# Shaping an antibody against a MoaD/ThiS family protein

The starting design is an antibody Fv set against the C-terminal tail and neighbouring loops and helices of a MoaD/ThiS family protein from Candidatus Bathyarchaeota archaeon.

Target: MEIKVRYFTTLRELAQCVEEEFKLEDDICLEDLIEIIVSKYGDEARRYLYTDENQRIIDPSVRFLINGKDSKVIQGLKTKLKDGDTIAIIPPIGGG

Starting design: VH: QVQLVQSGAEVKKPGSSVKVSCKASGGNYTLTDASWVRQAPGQGLEWMGGILIDAGLTNYAQKFQGRVTITADESSAYMELSSLRSEDTAVYYCATIDPHTFFDFFAYWGQGTLVTVSS VL: DIQMTQSPSTLSASVGDRVTITCRASQNVARNLAWYQQKPGKAPNLLIYKATSLYTGVPSRFSGSGSGTEFTLTISSLQPDDLATYYCQQLLETTTFGQGTKVEVK

The predicted pose of the binder on its target:
């Protein structure tokens, strides 16, 4: 499946792009996508997205919108992704 | 390296509105975000709201919801506060992140704009 | 809203003293905390971000510690240039500042 990710502020600087497409296997959840992004962009992305790097606990200050909807009102980090989904990674400065 | 330059001081009457501007300059900087923080005389810092510019997403402190409007373009941010009262007399700051820290804390601040509301 | 409580409100110290300022959050903010210095008539300056990281150009006598709900800013040897008001800030979903700690010289 193909997923589009939109970056803002800090992650945009790390990724050096506004948005990026990922070609992923089927049956991938949001949590899996976050680890894929962290693995691609390294330690600074890990420090930004996780509160505890050893336990991979997502930092609660970062929000994830799936097709404009807050992931928390779907299935949170366990939300399964679909072909053509757009994921926006929102810093705490902006609203939802 | 980024400089935020704000519009000049204003004197306003109760019930009116004020719009403060904040312009980014220096280097090849594109403004990605802005927050507005005010400080009444002798008081602490109070966050009013912020904007994520490309997404057009705003977040306002509950105290200011309904009275504040924050807008922006790539080089400038604006804050408009309506229905002014004497307790809105304060210095108003704009602030933005330094993306090289890789975190979203306020590294760059404008010089501040004094807004005086007097009857 | 997350309440940020600083202590003390005012602190008197001599040049060379070790100064400690604390900040308590009403709920767990993880490491989403910054410290700012503000001198009279000036905008705040970022000192510490993400609870413990020293911002570029800030003297090494400044340090931050803590996570969750309790945080500390330490100045290892107070200098005359460090006379200011210090604020903590949480940045979880919205942001709030502590009420400030004014540092004065004896």
């Amino acid at each position: 499946m193909e997923i589009k990710v939109r970056y803002f502020t800090t992650l945009r600087e790390l990724a050096q792009c506004v948005e990026e497409e990922f070609k992923l296997e089927d049956d991938i959840c949001l949590e899996d996508l976050i680890e894929i992004i962290v693995s691609k962009y390294g330690d600074e992305a890990r420090r930004y997205l996780y509160t505890d790097e050893n336990q991979r606990i997502i930092d609660p200050s970062v929000r994830f919108l799936i097709n404009g909807k807050d992931s928390k009102v779907i299935q949170g980090l366990k939300t399964k992704l679909k072909d053509g989904d757009t994921i926006a990674i929102i810093p705490p400065i902006g609203g939802g | 390296q980024v400089q935020l330059v704000q519009s000049g001081a204003e004197v306003k009457k109760p019930g009116s509105s004020v719009k403060v501007s904040c312009k980014a300059s220096g280097g090849n900087y594109t403004l990605t975000d802005a927050s507005w923080v005010r400080q009444a005389p002798g008081q602490g810092l109070e966050w009013m709201g912020g904007i994520l510019i490309d997404a057009g997403l705003t977040n306002y402190a509950q105290k200011f919801q309904g009275r504040v409007t924050i807008t922006a373009d790539e080089s400038s941010a604006y804050m408009e506060l309506s229905s002014l009262r004497s307790e809105d007399t304060a210095v108003y700051y704009c602030a933005t992140i330094d993306p090289h820290t890789f975190f979203d804390f306020f590294a760059y601040w404008g010089q501040g704009t004094l807004v005086t509301v007097s009857s | 809203d997350i309440q940020m409580t600083q202590s003390p409100s005012t602190l008197s110290a001599s040049v060379g003293d070790r100064v400690t300022i604390t900040c308590r959050a009403s709920q767990n903010v993880a490491r989403n905390l910054a410290w700012y210095q503000q001198k009279p008539g000036k905008a705040p300056n970022l000192l510490i971000y993400k609870a413990t990281s020293l911002y570029t150009g800030v003297p090494s006598r400044f340090s931050g510690s803590g996570s969750g709900t309790e945080f500390t800013l330490t100045i290892s040897s107070l200098q005359p240039d460090d006379l200011a008001t210090y604020y903590c800030q949480q940045l979880l979903e919205t942001t709030t500042f502590g009420q400030g700690t004014k540092v004065e010289v004896k």

Numbering runs sequentially along each chain. Heavy CDR-H2 covers target F8, I90 and P91, while CDR-H3 reaches from target T9 and T10 to the helix bearing E44 and Y48. The light chain meets target D59 to S61 and P92.

All structures and outcomes here are a model's predictions, not laboratory measurements. Each round alters the baseline, the best design so far.

## The heavy loops and their light neighbours

What happens with heavy L52I/D54G and light R31N? The design ranks far worse. The model cannot place it reliably, so no new contacts can be read. In the baseline, heavy L52 rests on target F8, I90 and P91, heavy D54 forms a salt bridge with target R12, and light R31 only grazes target T51. Disturbing CDR-H2 is a plausible cause, though unproven.

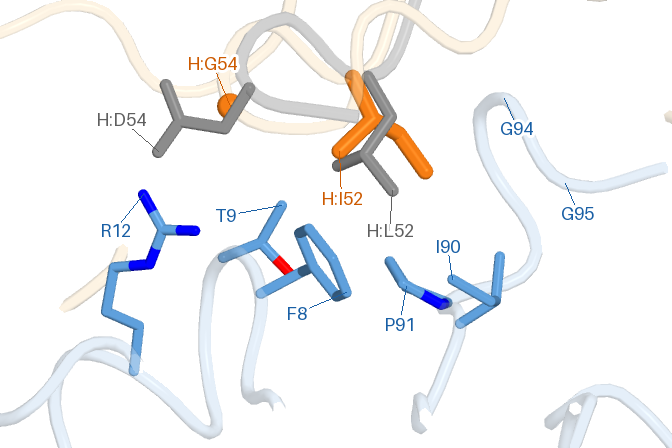
Heavy L52I/D54G near target F8, R12, I90 and P91, with old side chains gray, new ones orange and target residues blue. Only one of the repeated predictions is pictured each time, with dashes for its possible hydrogen bonds; the text counts only contacts that most of the models share.

How does heavy D104Y fare? It comes out behind in the prediction. This CDR-H3 aspartate hydrogen-bonds to target T9, T10 and Y48, all hydroxyl-bearing residues. Tyrosine lies against target P91, P92 and I93 instead, and that packing apparently cannot replace the polar network.

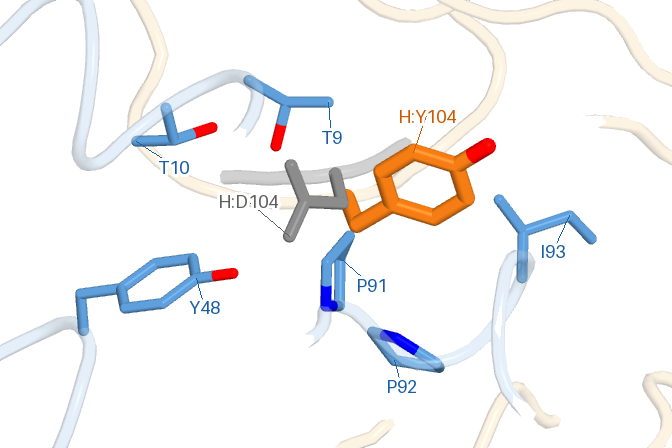
Heavy D104Y with target T9, T10, Y48 and P91 to I93.

What about heavy G50F/F102Y? Predicted binding is weaker. Heavy F50 presses on target I93 and G94, where glycine only brushed I93. Heavy Y102 keeps target T10, L14 and E44 but loses E13. Crowding of the tail may contribute, although the two effects cannot be separated.

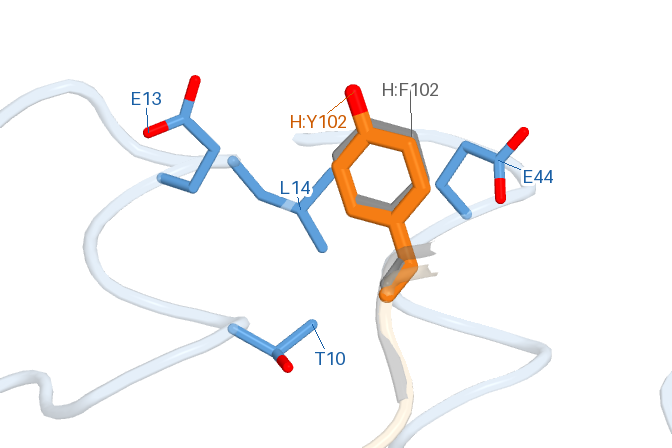
Heavy F102Y with target T10, E13, L14 and E44.

Where does heavy D54E with light N32D land? It ranks worse. Heavy E54 preserves the salt bridge to target R12 but leaves F8. In CDR-L1, light D32 replaces a hydrogen bond to target D59 with a nearby negative charge, which probably repels it.

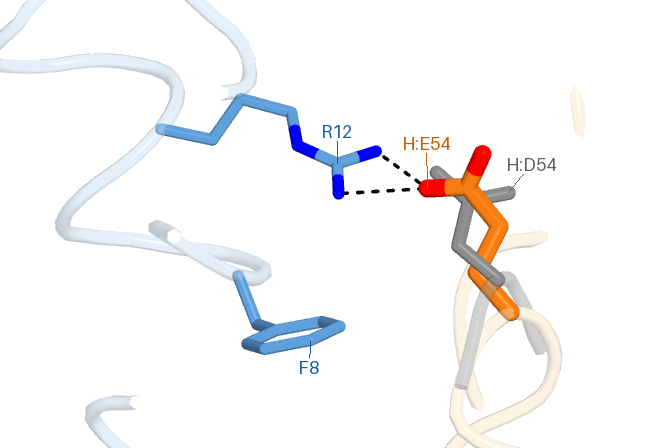
Heavy D54E with target F8 and R12.

And heavy F102R with light L92V? This pair comes out ahead in the prediction and becomes the baseline. Heavy R102 gives up target T10 and E13, keeps L14 and E44, and adds a salt bridge to E44. Arginine suits such a site, offering a hydrocarbon stem and a charged tip. Light V92 keeps target P60 but releases S61, and light A30 now meets P60 too. Either substitution could account for the gain.

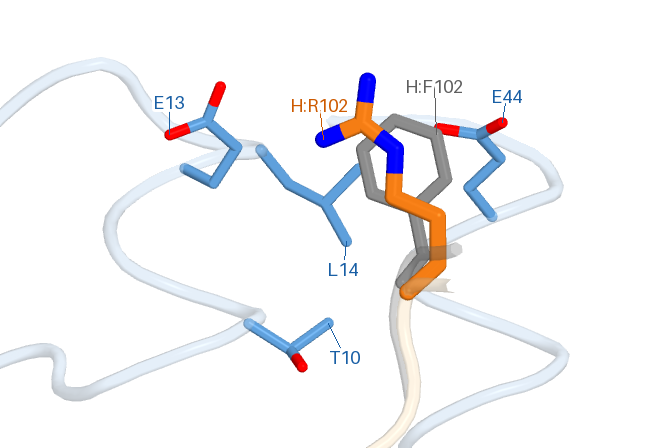
Heavy F102R with target T10, E13, L14 and E44.

What follows from heavy D54Y/F103V and light L91A? Predicted binding weakens. Heavy Y54 exchanges the bridge to target R12 for packing on R6, F8 and V18 and a hydrogen bond to E19. Heavy V103 no longer reaches target R47 and Y48, while light A91 still touches target P92. The lost bridge and aromatic packing may outweigh the additions.

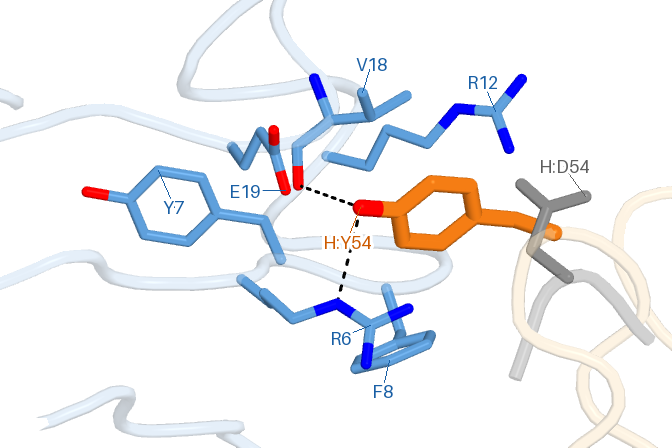
Heavy D54Y with target R6, F8, R12, V18 and E19.

How does the design respond to heavy G50W and light N32K? It falls far behind in the prediction, even though light K32 makes a salt bridge with target D59. Heavy W50 leans on target P91, I93 and G94, while heavy D33 loses target I93 and heavy D104 stops packing against target Y48. The large ring may be displacing its neighbours, but the lysine could share the blame.

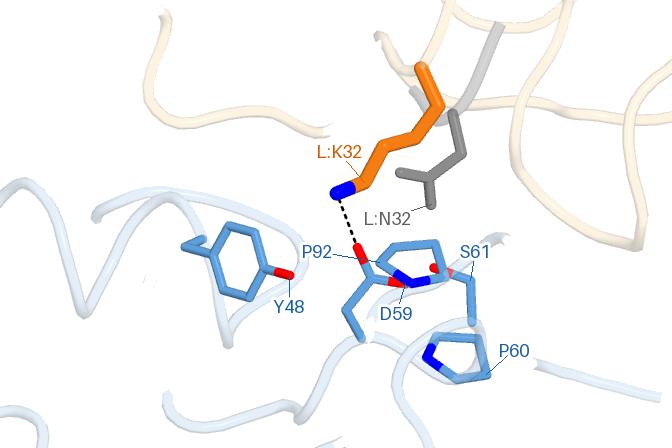
Light N32K with target Y48, D59, P60, S61 and P92.

## CDR-L3 and the heavy chain's contact surface

What does light V92E/E93D do? It ranks far worse. Light E92 still lies on target P60 but brings negative charge close to target D59, again suggesting repulsion. Light D93 loses a faint contact with target R63, and light A30 comes off target P60.

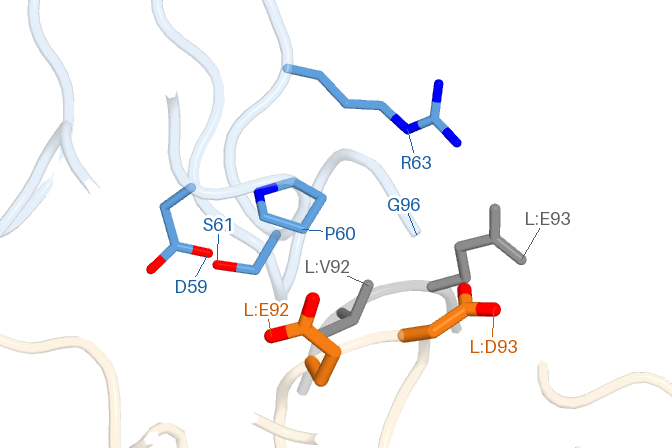
Light V92E/E93D with target D59, P60, S61 and R63.

What is the effect of heavy D104S? Predicted binding is much weaker. Serine only skims target T9, T10, Y48 and P91, and heavy R102 loses target L14. A lone, short hydroxyl seems unable to bridge the three partners that the carboxylate holds.

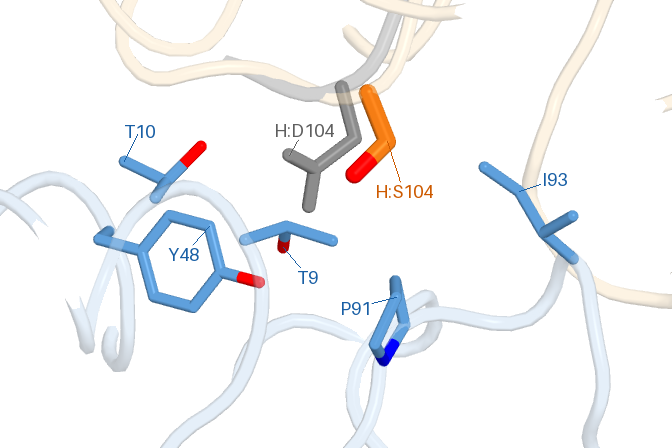
Heavy D104S with target T9, T10, Y48, P91 and I93.

How about heavy L31Y? It ranks better and is carried forward. Neither leucine nor tyrosine holds a lasting target contact from this CDR-H1 position. Elsewhere, heavy D33 gains target T9 and heavy L52 gains target G94, while heavy L57 and N59 lose target I90 and G95, respectively. The effect may be indirect; these contacts do not settle it.

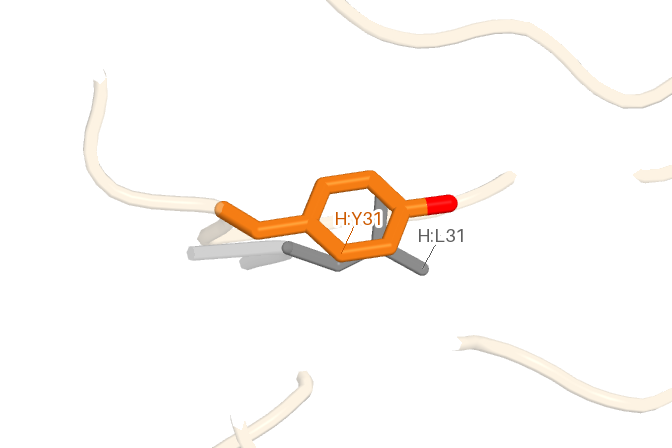
Heavy L31Y, with no target residue close enough to draw.

What comes of heavy D104N? The design comes out far behind in the prediction. Asparagine keeps hydrogen bonds to target T9 and Y48 and touches P91, but loses T10, while heavy F103 leaves target R47. Since the two side chains are nearly the same size, aspartate's charge and its pair of accepting oxygens probably matter.

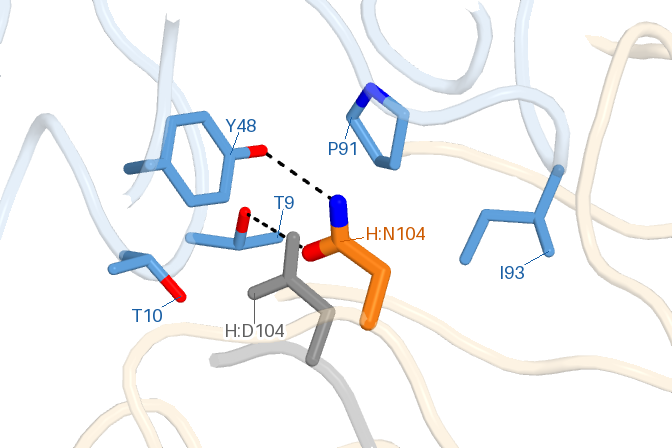
Heavy D104N with target T9, T10, Y48, P91 and I93.

Where does heavy D54V with light V92I/E93F stand? It ranks far worse. Heavy V54 forfeits the bridge to target R12 and finds no stable replacement. Light I92 reaches target P60 and S61, and light F93 rests on target R63. Losing the charge pair is a likely cost, though this round does not isolate it.

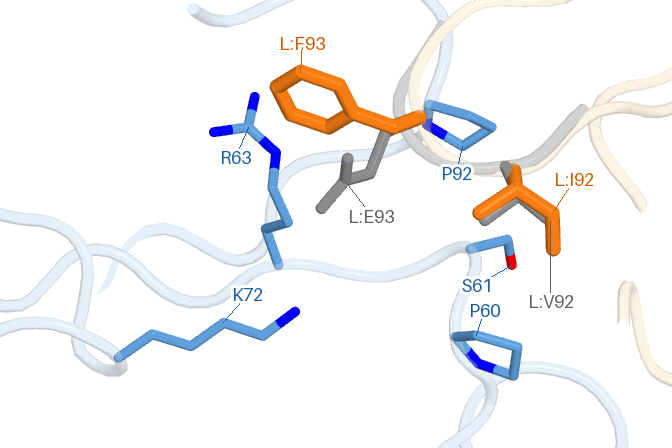
Light V92I/E93F with target P60, S61, R63, K72 and P92.

And heavy P99V with light V29I/L91Q? Predicted binding is stronger, and all three join the baseline. The partners stay the same: heavy V99 lies on target E13, light I29 grazes target P60, and light Q91 sits against target P92. Heavy F106 loses a contact with target I93. Nothing here explains the gain or singles out one substitution.

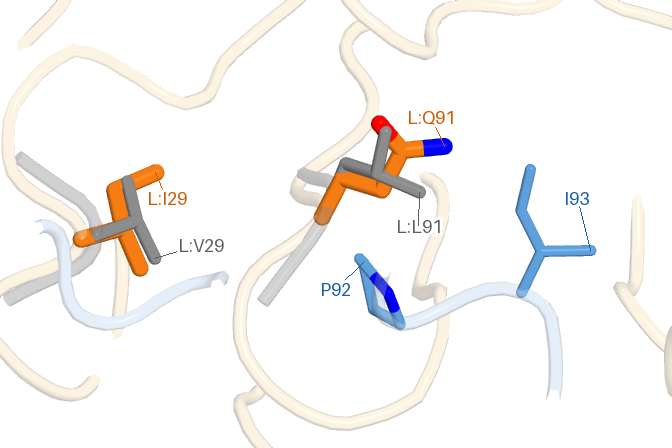
Light V29I/L91Q with target P92 and I93.

How does heavy D104L compare? It ranks far worse. Leucine cannot hydrogen-bond to target T9, T10 or Y48 and settles against P91 and P92, while heavy F103 loses target Y48. As with tyrosine, contact with the prolines seems a poor exchange for the hydrogen bonds.

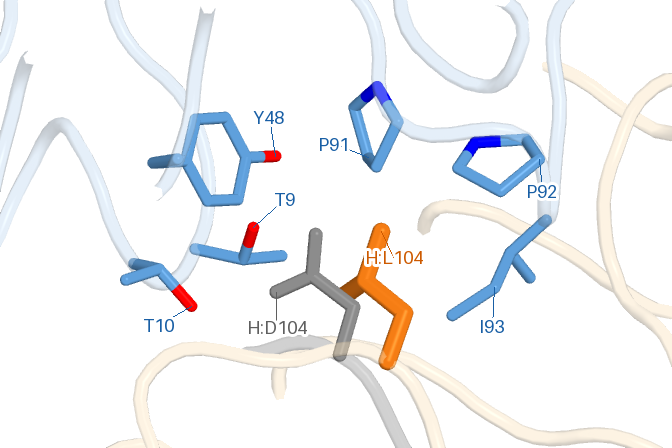
Heavy D104L with target T9, T10, Y48 and P91 to I93.

## CDR-H2 along the glycine tail

What does heavy T58R bring? The prediction is about level, so the baseline keeps threonine. Heavy T58 forms backbone-to-backbone hydrogen bonds with target G95 and G96, and arginine retains the one to G95. Because the main chain does the bonding, the side chain may have some freedom.

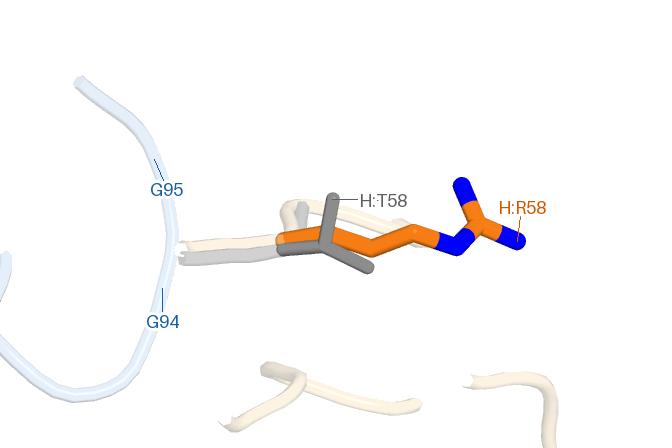
Heavy T58R with target G94 and G95.

What happens with heavy G50V/I51M/T58Q? Predicted binding is much weaker. Heavy V50 bears on target I93, heavy M51 loses a slight touch there, and heavy Q58 has no backbone bonds to the tail. Heavy L52 also shifts from target I90 to I93, and light Q91 leaves target P92. Added bulk at heavy 50 may dislodge the tail, although it never appears without other substitutions.

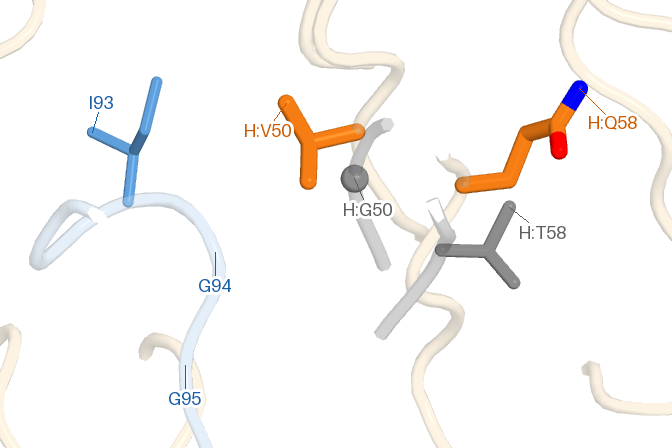
Heavy G50V/T58Q with target I93, G94 and G95.

## What the target asks of a binder

The best design carries heavy L31Y/P99V/F102R and light V29I/L91Q/L92V. It ranks far better than the start, with a confidently predicted interface.

Final design: VH: QVQLVQSGAEVKKPGSSVKVSCKASGGNYTYTDASWVRQAPGQGLEWMGGILIDAGLTNYAQKFQGRVTITADESSAYMELSSLRSEDTAVYYCATIDVHTRFDFFAYWGQGTLVTVSS VL: DIQMTQSPSTLSASVGDRVTITCRASQNIARNLAWYQQKPGKAPNLLIYKATSLYTGVPSRFSGSGSGTEFTLTISSLQPDDLATYYCQQQVETTTFGQGTKVEVK

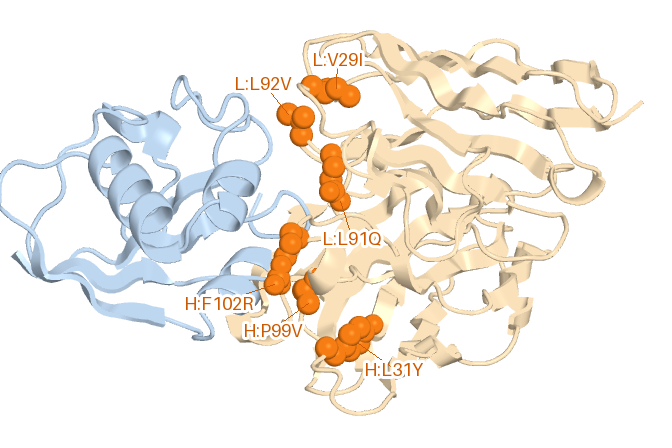
The whole final complex, with the target pale blue, the binder pale orange and side chains that differ from the start as orange spheres.

The predictions most clearly favor aspartate at heavy 104, bonded to target T9, T10 and Y48; tyrosine, serine, asparagine and leucine each rank worse there as single substitutions. Tyrosine at heavy 31 also helps by itself, for unclear reasons.

The other preferences are inferred from combined substitutions and retained contacts. The predictions favor complementary charges, with heavy D54 facing target R12, heavy R102 facing target E44, and light K50 facing target D59 alongside the neutral hydrogen-bonding light N32. They favor hydrophobic side chains at heavy 52 against target F8, I90 and P91, at heavy 103 against target R47 and Y48, and at light 92 against target P60. Along the tail, they favor glycine at heavy 50 and backbone pairing through heavy 58.

They argue against acidic side chains near target D59, bulk at heavy 50, and trading established polar contacts for extra packing.